Designing a minibinder for an Actinomycetota secreted protein

The binder covers a helical surface of a secreted protein from Actinomycetota, where aromatic and aliphatic side chains lie among charged ones. The target sequence may represent just one domain.

Target sequence: MVNSGLWVGILTALTALGASSITARATLRAAQAQVATTAKAEALREQRERRRSAYRELMSCAHAFNTVTWQIDDVDAAHGRESKERLLTRMCERIGPAIGDMNRAMHEVRLDGPAEVSDAADHVRNTARWVQRSLRALVGDQSVERRDAYDAAYRDFRAAYVTFIGLAREALEVENT

Starting binder, 65 residues: MTEFFKKARKWARENPDGATEENIPELEKIFEEFVEENDPSEEELEEAEEEKEELVEIMEANSLL

A model of the two together, with the target as the first chain:
């Protein structure tokens, strides 16, 4: 017959093996959860960095666009139709590349979202194209009506750009909290 | 578009590196000059105040560049 010392030894060994297996599984689950948490944090950081970069690029393009549109004051100060037309033509030459850059930056914003910021960026680009269209019309006819249309288009661009700035700031702040 | 905005635009063209958050006090000075010099109506003043708020947002954004 097996003595009591042998039975205790068998039960002790089985208990130890059971406890080791439970500890190993718990340790593995904790390590897997930590890896998943770290990977999620890195992915969110990378998304925030991409969004920040895309938003800054559009802001840089909008600033460059603004410096072109402000030259309308030089047109107003110039004497004679030919001098004004020359300055307006120069503005048109500079505004085309500025809109091209803005369009590329807007597409980068759309890739990174969120949707409300993407829609605001698209609106900034669309209103900028309206400014360009009104400026081209002004080159051909410097009427008060066409000048008023240019000023109205610029006002719409400014409002669209301010809306974009506010939404972009909110999107970046929510990610930080 | 108010005379305040035209004054602010002229200032920004003359100070291309200065249209940043640091110089918001200068924008406020331009606004005070507009009010004193143009004696704006309540409607003109409200429009100019909206324009100022927009320019502040833009100047703050420029500081991020």
């Amino acid at each position: 017959m097996v003595n009591s010392g042998l039975w205790v030894g068998i039960l002790t060994a089985l208990t130890a093996l059971g406890a080791s297996s439970i500890t190993a599984r718990a340790t593995l689950r904790a390590a897997q959860a930590q890896v998943a948490t770290t990977a999620k944090a890195e992915a969110l950081r990378e998304q925030r960095e991409r969004r920040r970069s895309a938003y800054r690029e559009l802001m840089s393009c909008a600033h460059a666009f603004n410096t072109v549109t402000w030259q309308i004051d030089d047109v107003d100060a110039a004497h004679g139709r030919e001098s004004k037309e020359r300055l307006l033509t120069r503005m048109c030459e500079r505004i085309g590349p500025a809109i091209g850059d803005m369009n590329r930056a807007m597409h980068e914003v759309r890739l990174d979202g969120p949707a409300e910021v993407s829609d605001a960026a698209d609106h900034v680009r669309n209103t900028a194209r309206w400014v360009q269209r009104s400026l081209r019309a002004l080159v051909g006819d410097q009427s008060v009506e066409r000048r008023d249309a240019y000023d109205a288009a610029y006002r719409d661009f400014r409002a669209a750009y301010v809306t974009f700035i506010g939404l972009a700031r909110e999107a970046l702040e929510v990610e930080n909290t | 578009m108010t005379e305040f905005f035209k004054k602010a635009r002229k200032w920004a063209r003359e100070n291309p590196d200065g249209a940043t958050e640091e110089n918001i006090p200068e924008l406020e000075k331009i606004f005070e000059e507009f009010v004193e010099e143009n004696d704006p109506s309540e409607e003109e003043l409200e429009e100019a105040e909206e324009e100022k708020e927009e320019l502040v947002e833009i100047m703050e954004a420029n500081s991020l560049l």

All structures here are models, and all effects on binding are predicted from them, not measured. Every substitution is in the binder, and each trial is compared with the parent sequence, the best design so far.

1. What does Glu54Val do in binder helix 3, where the glutamate forms a salt bridge with target Arg158 and touches target Val162? Computed binding is essentially unchanged, and the parent sequence stays. The valine rests against Arg158 while binder Glu51 takes over the salt bridge, which may offset the loss.

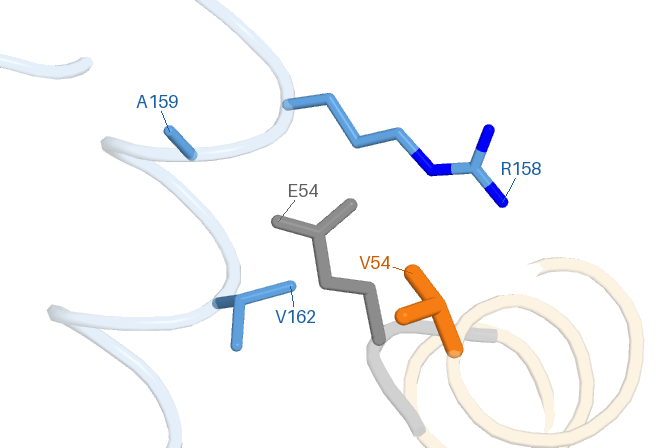
Glu54Val with target Arg158, Ala159 and Val162, showing the old side chain in gray, the new one in orange and target residues in blue. Throughout, dashed lines are the polar contacts of just the one model drawn; a bond that most other predictions lack is treated as absent in the text.

2. In helix 1, binder Arg13 lies against target Trp70 and pairs with target Asp74, so what follows from Arg13Glu? The predicted effect is strongly negative. The variant cannot be placed reliably, but putting a negative charge near an aspartate probably turns attraction into repulsion.

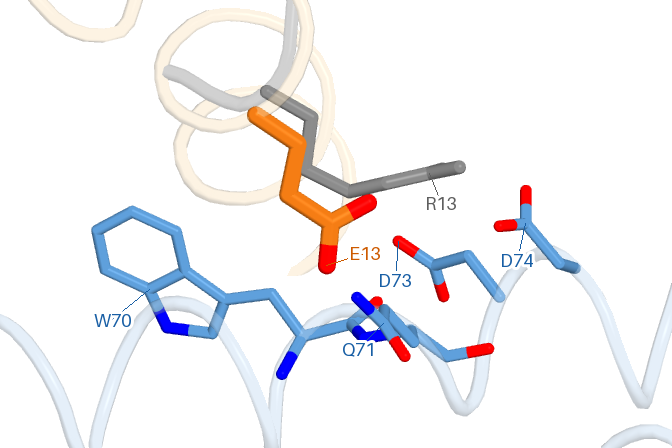
Arg13Glu laid onto the parent's pose, with target Trp70, Gln71, Asp73 and Asp74.

3. How does Arg9Met fare, given that this helix 1 arginine touches target Trp70, forms a salt bridge with target Asp73 and sits near the like charge of target Arg147? Computed binding goes down. Methionine keeps the Trp70 contact but loses Asp73, suggesting that the salt bridge is worth more than relief from the neighboring positive charge.

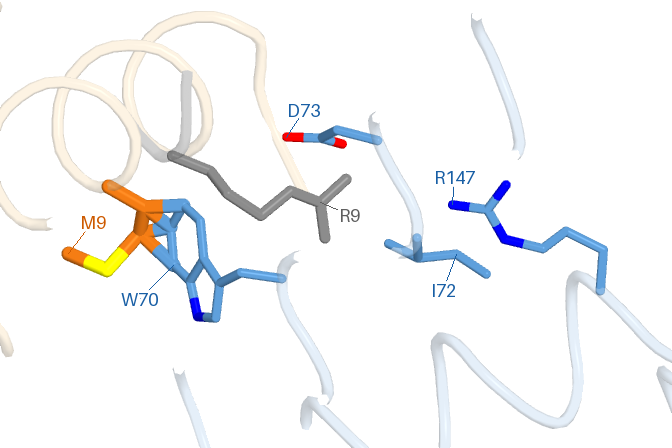
Arg9Met with target Trp70, Ile72, Asp73 and Arg147.

4. What about Arg9Pro, replacing the same partner of target Trp70 and Asp73? The predicted effect is negative. Proline makes no lasting contact, the binder shifts, and binder Arg13 loses its salt bridge to target Asp74. Besides lacking a charge, proline may disturb the helix because it cannot donate a backbone hydrogen bond.

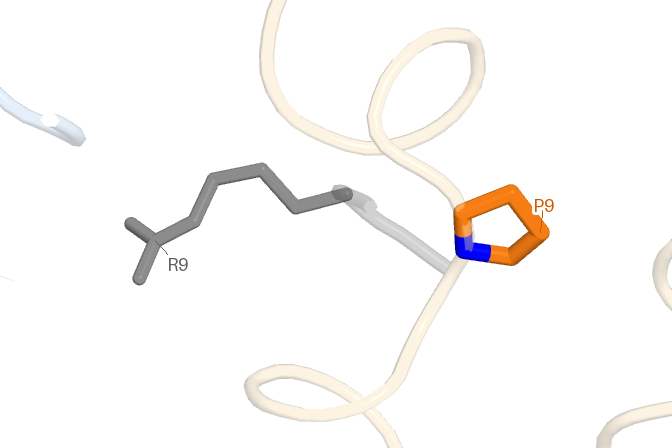
Arg9Pro, with the old binder laid onto the new pose and no target residue near enough to draw.

5. Binder Ile58, in helix 3, nestles against target Arg158, Tyr161 and Val162; what happens with Ile58Phe? Computed binding goes down. The variant's placement is uncertain, though a rigid aromatic ring may fit poorly in a space that accommodates isoleucine.

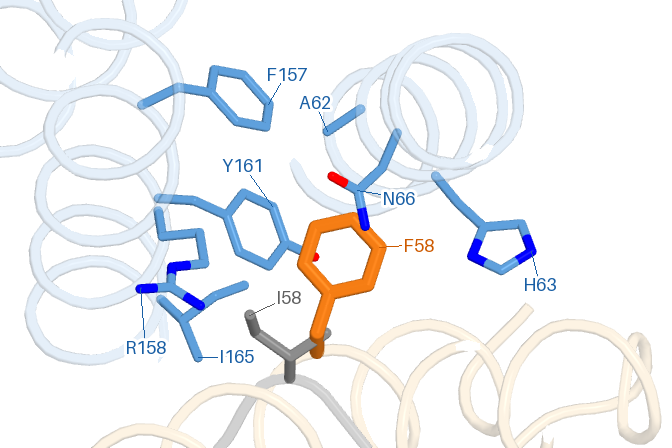
Ile58Phe with target Ala62, His63, Asn66, Phe157, Arg158, Tyr161 and Ile165.

6. What comes of Arg13Glu/Glu57Leu/Ile58Trp, which alters the binder's contacts with target Trp70 and Asp74 (position 13), Val162 and Arg169 (position 57), and Arg158, Tyr161 and Val162 (position 58)? The predicted effect is strongly negative, and no dependable pose emerges. Arg13Glu alone produces a large drop, so little can be concluded about the other two substitutions.

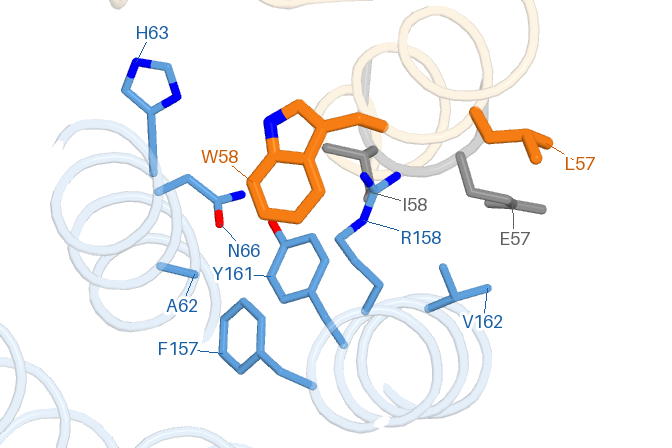
Ile58Trp and Glu57Leu with target Ala62, His63, Asn66, Phe157, Arg158, Tyr161 and Val162.

7. How does Arg13Met affect a position that touches target Trp70 and pairs with target Asp74? Computed binding goes down. Methionine still lies against the tryptophan but cannot form the salt bridge. Together with trial 2, this suggests an order of preference here: positive, then neutral, then negative.

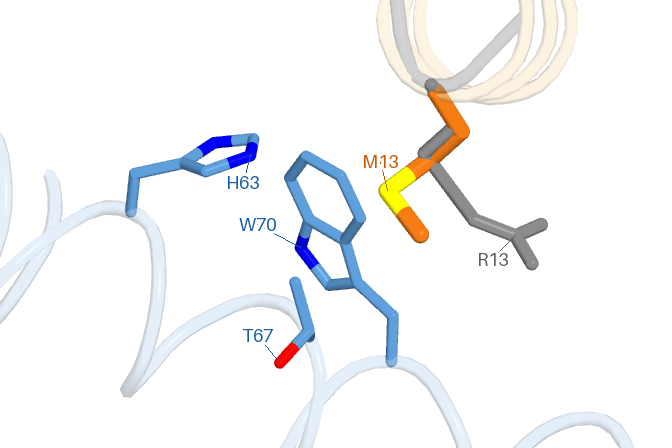
Arg13Met, with the old binder laid onto the new pose, beside target His63, Thr67 and Trp70.

8. What is the effect of Phe5Tyr/Ala61Asn/Leu64Ile, where the phenylalanine touches target Tyr154 and Arg158, the alanine touches target Ile165, and the leucine makes a backbone hydrogen bond to target Arg56? The predicted effect is negative. The model gives no trustworthy arrangement. Added polarity at nonpolar contacts could be responsible, but the three substitutions cannot be separated here.

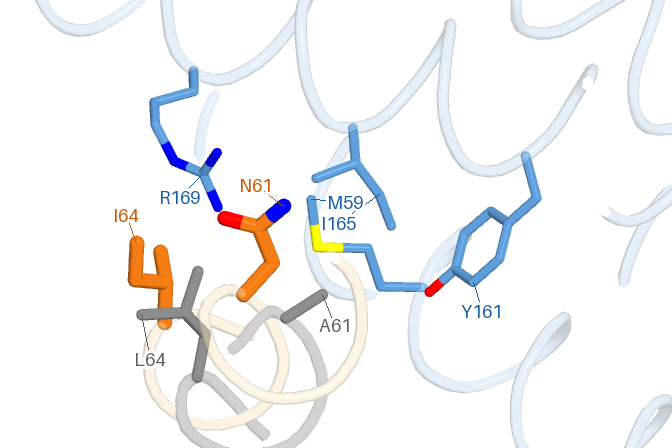
Ala61Asn and Leu64Ile laid onto the parent's pose, with target Met59, Tyr161, Ile165 and Arg169.

9. Binder Ala12 sits against target Trp70 from helix 1, so what does Ala12Lys do? Computed binding goes up, and this variant becomes the parent sequence. Lysine keeps the Trp70 contact, and binder Arg13 gains a hydrogen bond to that residue's backbone. Binder Glu51 pairs with target Arg158, while binder Glu60 loses its pairing with target Arg169. The benefit may come from these adjustments, since the lysine finds no new partner.

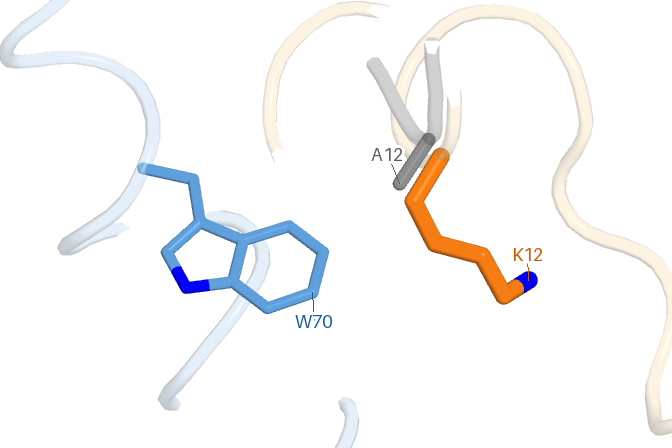
Ala12Lys with target Trp70.

10. What follows from Ala61Val, at the point where helix 3 meets target Ile165? The predicted effect is negative. Valine reaches target Met59 as well as Ile165, but binder Arg9 and Arg13 lose their contacts with target Trp70. The extra bulk may change how the binder sits, at the expense of helix 1.

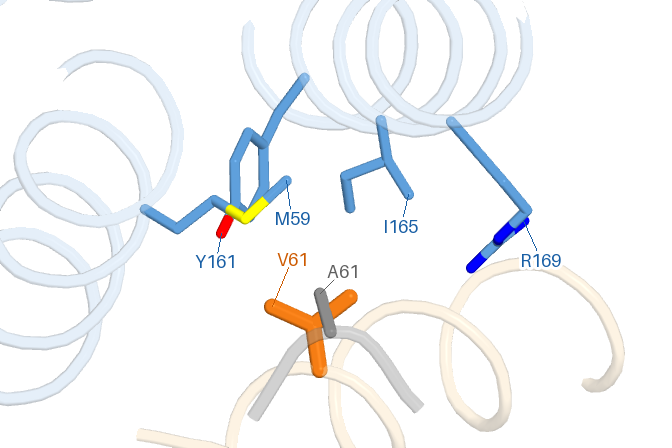
Ala61Val with target Met59, Tyr161, Ile165 and Arg169.

11. How does Phe5Tyr fare alone, changing the helix 1 ring that rests against target Tyr154 and Arg158? Computed binding goes down sharply. Tyrosine keeps Arg158 but loses Tyr154, and binder Arg9 and Arg13 give up some of their contacts. The added hydroxyl may be hard to accommodate, which could also contribute to the result of trial 8.

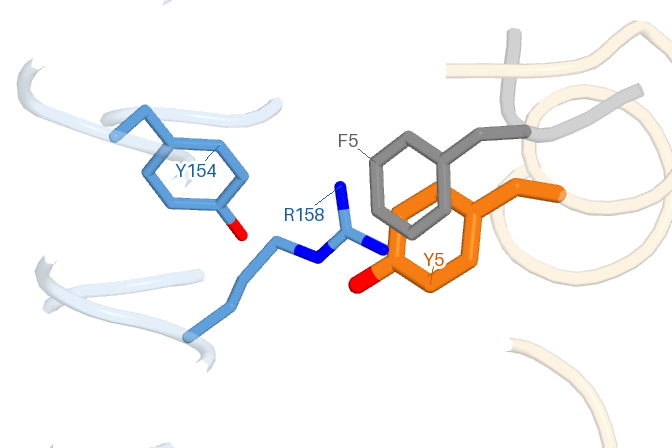
Phe5Tyr with target Tyr154 and Arg158.

12. What does Glu54Gln do, where the glutamate pairs with target Arg158 and touches target Val162? The predicted effect is positive, and the substitution joins the parent sequence. Glutamine hydrogen-bonds to Arg158 and lies against both it and Val162, while binder Lys10 gains contact with target Asp73. As with valine, the charge seems dispensable, but glutamine retains the reach and polarity that valine lacks.

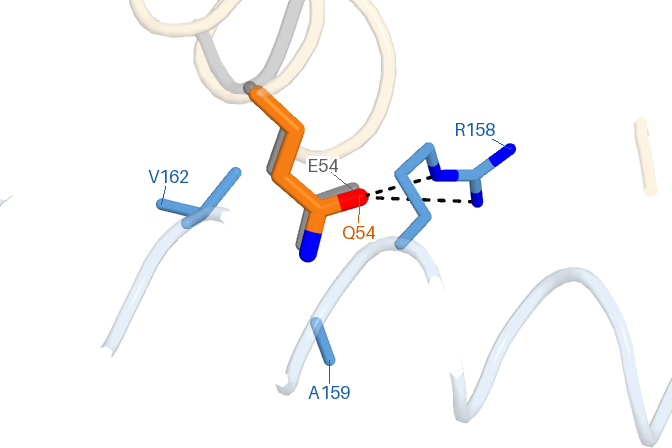
Glu54Gln with target Arg158, Ala159 and Val162.

13. At the binder's N-terminus, Met1 touches target Asp151; what happens with Met1Tyr? Computed binding goes down steeply. Tyrosine finds no stable partner, the binder moves, and binder Phe5 loses both target Tyr154 and Arg158. That displacement probably matters more than the terminal contact itself, although its cause is unclear.

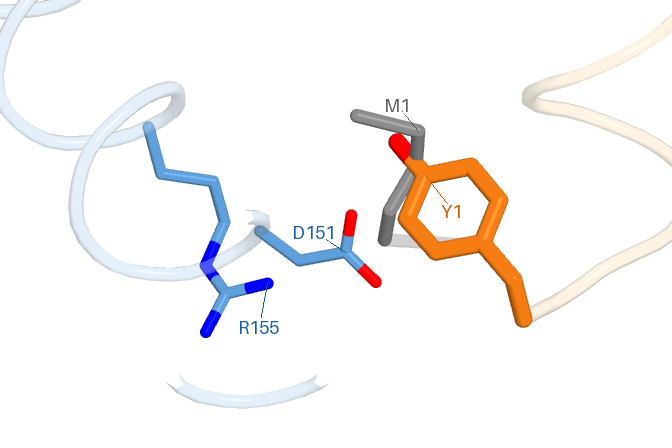
Met1Tyr, with the old binder laid onto the new pose, beside target Asp151 and Arg155.

14. What comes of Ile58Glu, now that the isoleucine lies against target Tyr161 and Val162? The predicted effect is strongly negative. Glutamate forms a salt bridge with target Arg158 and touches Tyr161 and Ile165, but loses Val162, and helix 1 loses contacts with target Asp73. Partly burying a charge in nonpolar surroundings probably costs more than the salt bridge returns.

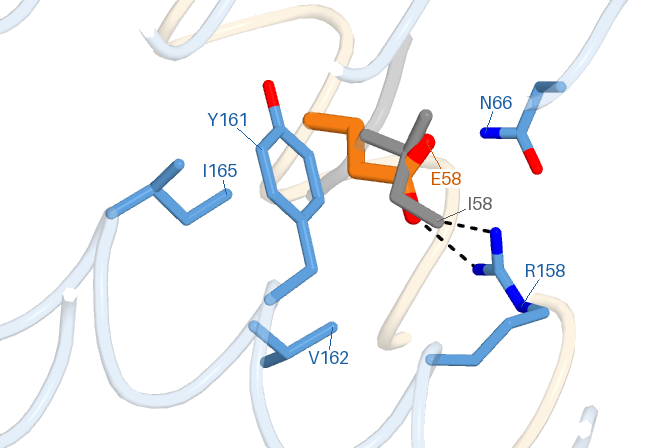
Ile58Glu with target Asn66, Arg158, Tyr161, Val162 and Ile165.

15. How does Lys12Ala/Val35Ile/Glu57Ile fare, when the lysine touches target Trp70, the valine in helix 2 has no regular target contact, and the glutamate touches target Val162 and pairs with target Arg169? Computed binding goes up, and all three substitutions enter the parent sequence. Binder Ala12 still touches Trp70, and Ile35 stays off the interface. Binder Ile57 trades the salt bridge for contact with target Ile165 alongside Val162, and binder Asn62 meets target His63. Better nonpolar coverage is a plausible reason, but no substitution can be credited individually.

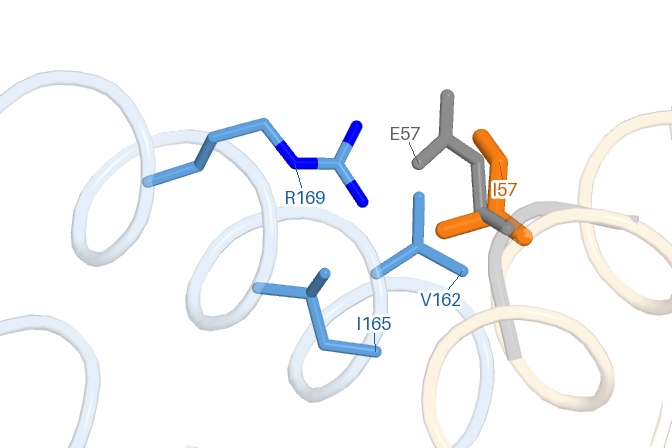
Glu57Ile with target Val162, Ile165 and Arg169.

16. What is the effect of Phe5Ser/Lys10Leu/Arg13Ile, where the phenylalanine contacts target Tyr154 and Arg158, the lysine grazes target Asp73, and the arginine engages target Trp70, Asp73 and Asp74? The predicted effect is strongly negative. Serine and leucine make no persistent contacts, and isoleucine keeps only its nonpolar contact with Trp70. Losing both the aromatic ring and the salt bridges probably explains the drop, though their shares are unknown.

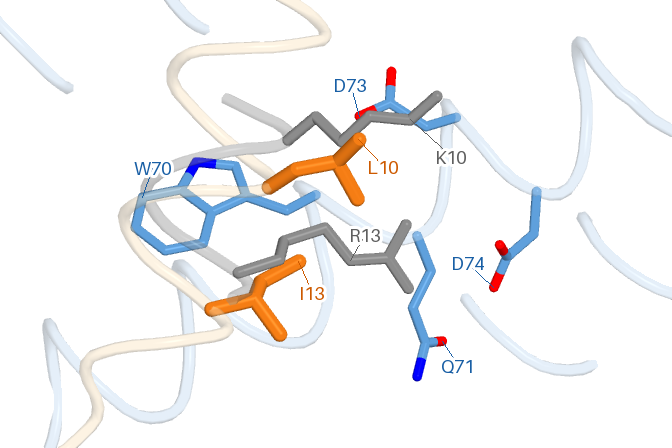
Arg13Ile and Lys10Leu with target Trp70, Gln71, Asp73 and Asp74.

The best design overall comes from trial 15 and differs from the start by Val35Ile/Glu54Gln/Glu57Ile, with position 12 back to alanine. Its computed binding is far better than that of the starting binder, and its interface is modelled with confidence.

Final binder: MTEFFKKARKWARENPDGATEENIPELEKIFEEFIEENDPSEEELEEAEEEKEQLVIIMEANSLL

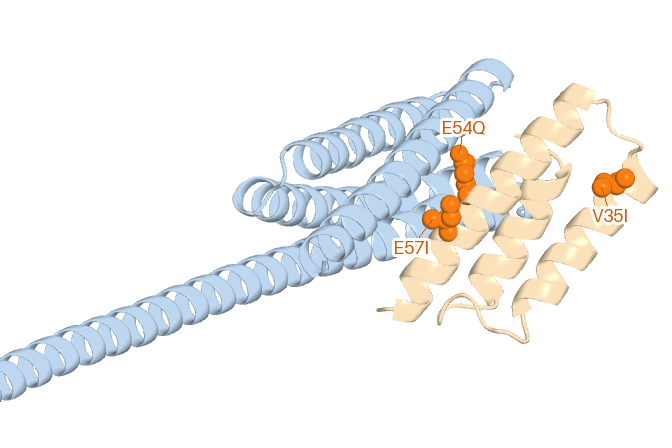
The whole final complex, with the target in pale blue, the binder in pale orange and side chains that differ from the start as orange spheres.

On helix 1, the predictions favor arginines at binder positions 9 and 13, which can both lie against target Trp70 and pair with target Asp73 and Asp74. They also favor phenylalanine at position 5, against target Tyr154 and Arg158, and retaining methionine at position 1. Position 12 accepts alanine or lysine.

On helix 3, they favor a neutral, polar glutamine at binder position 54 beside target Arg158. The nonpolar patch of target Tyr161, Val162 and Ile165 appears best served by isoleucine at 58, a small alanine at 61 and, less certainly, isoleucine at 57. The changes to avoid, by these predictions, are removing or reversing the charges at 9 and 13, placing an aromatic ring or a charge at 58, enlarging 61, and introducing tyrosine at 1 or 5.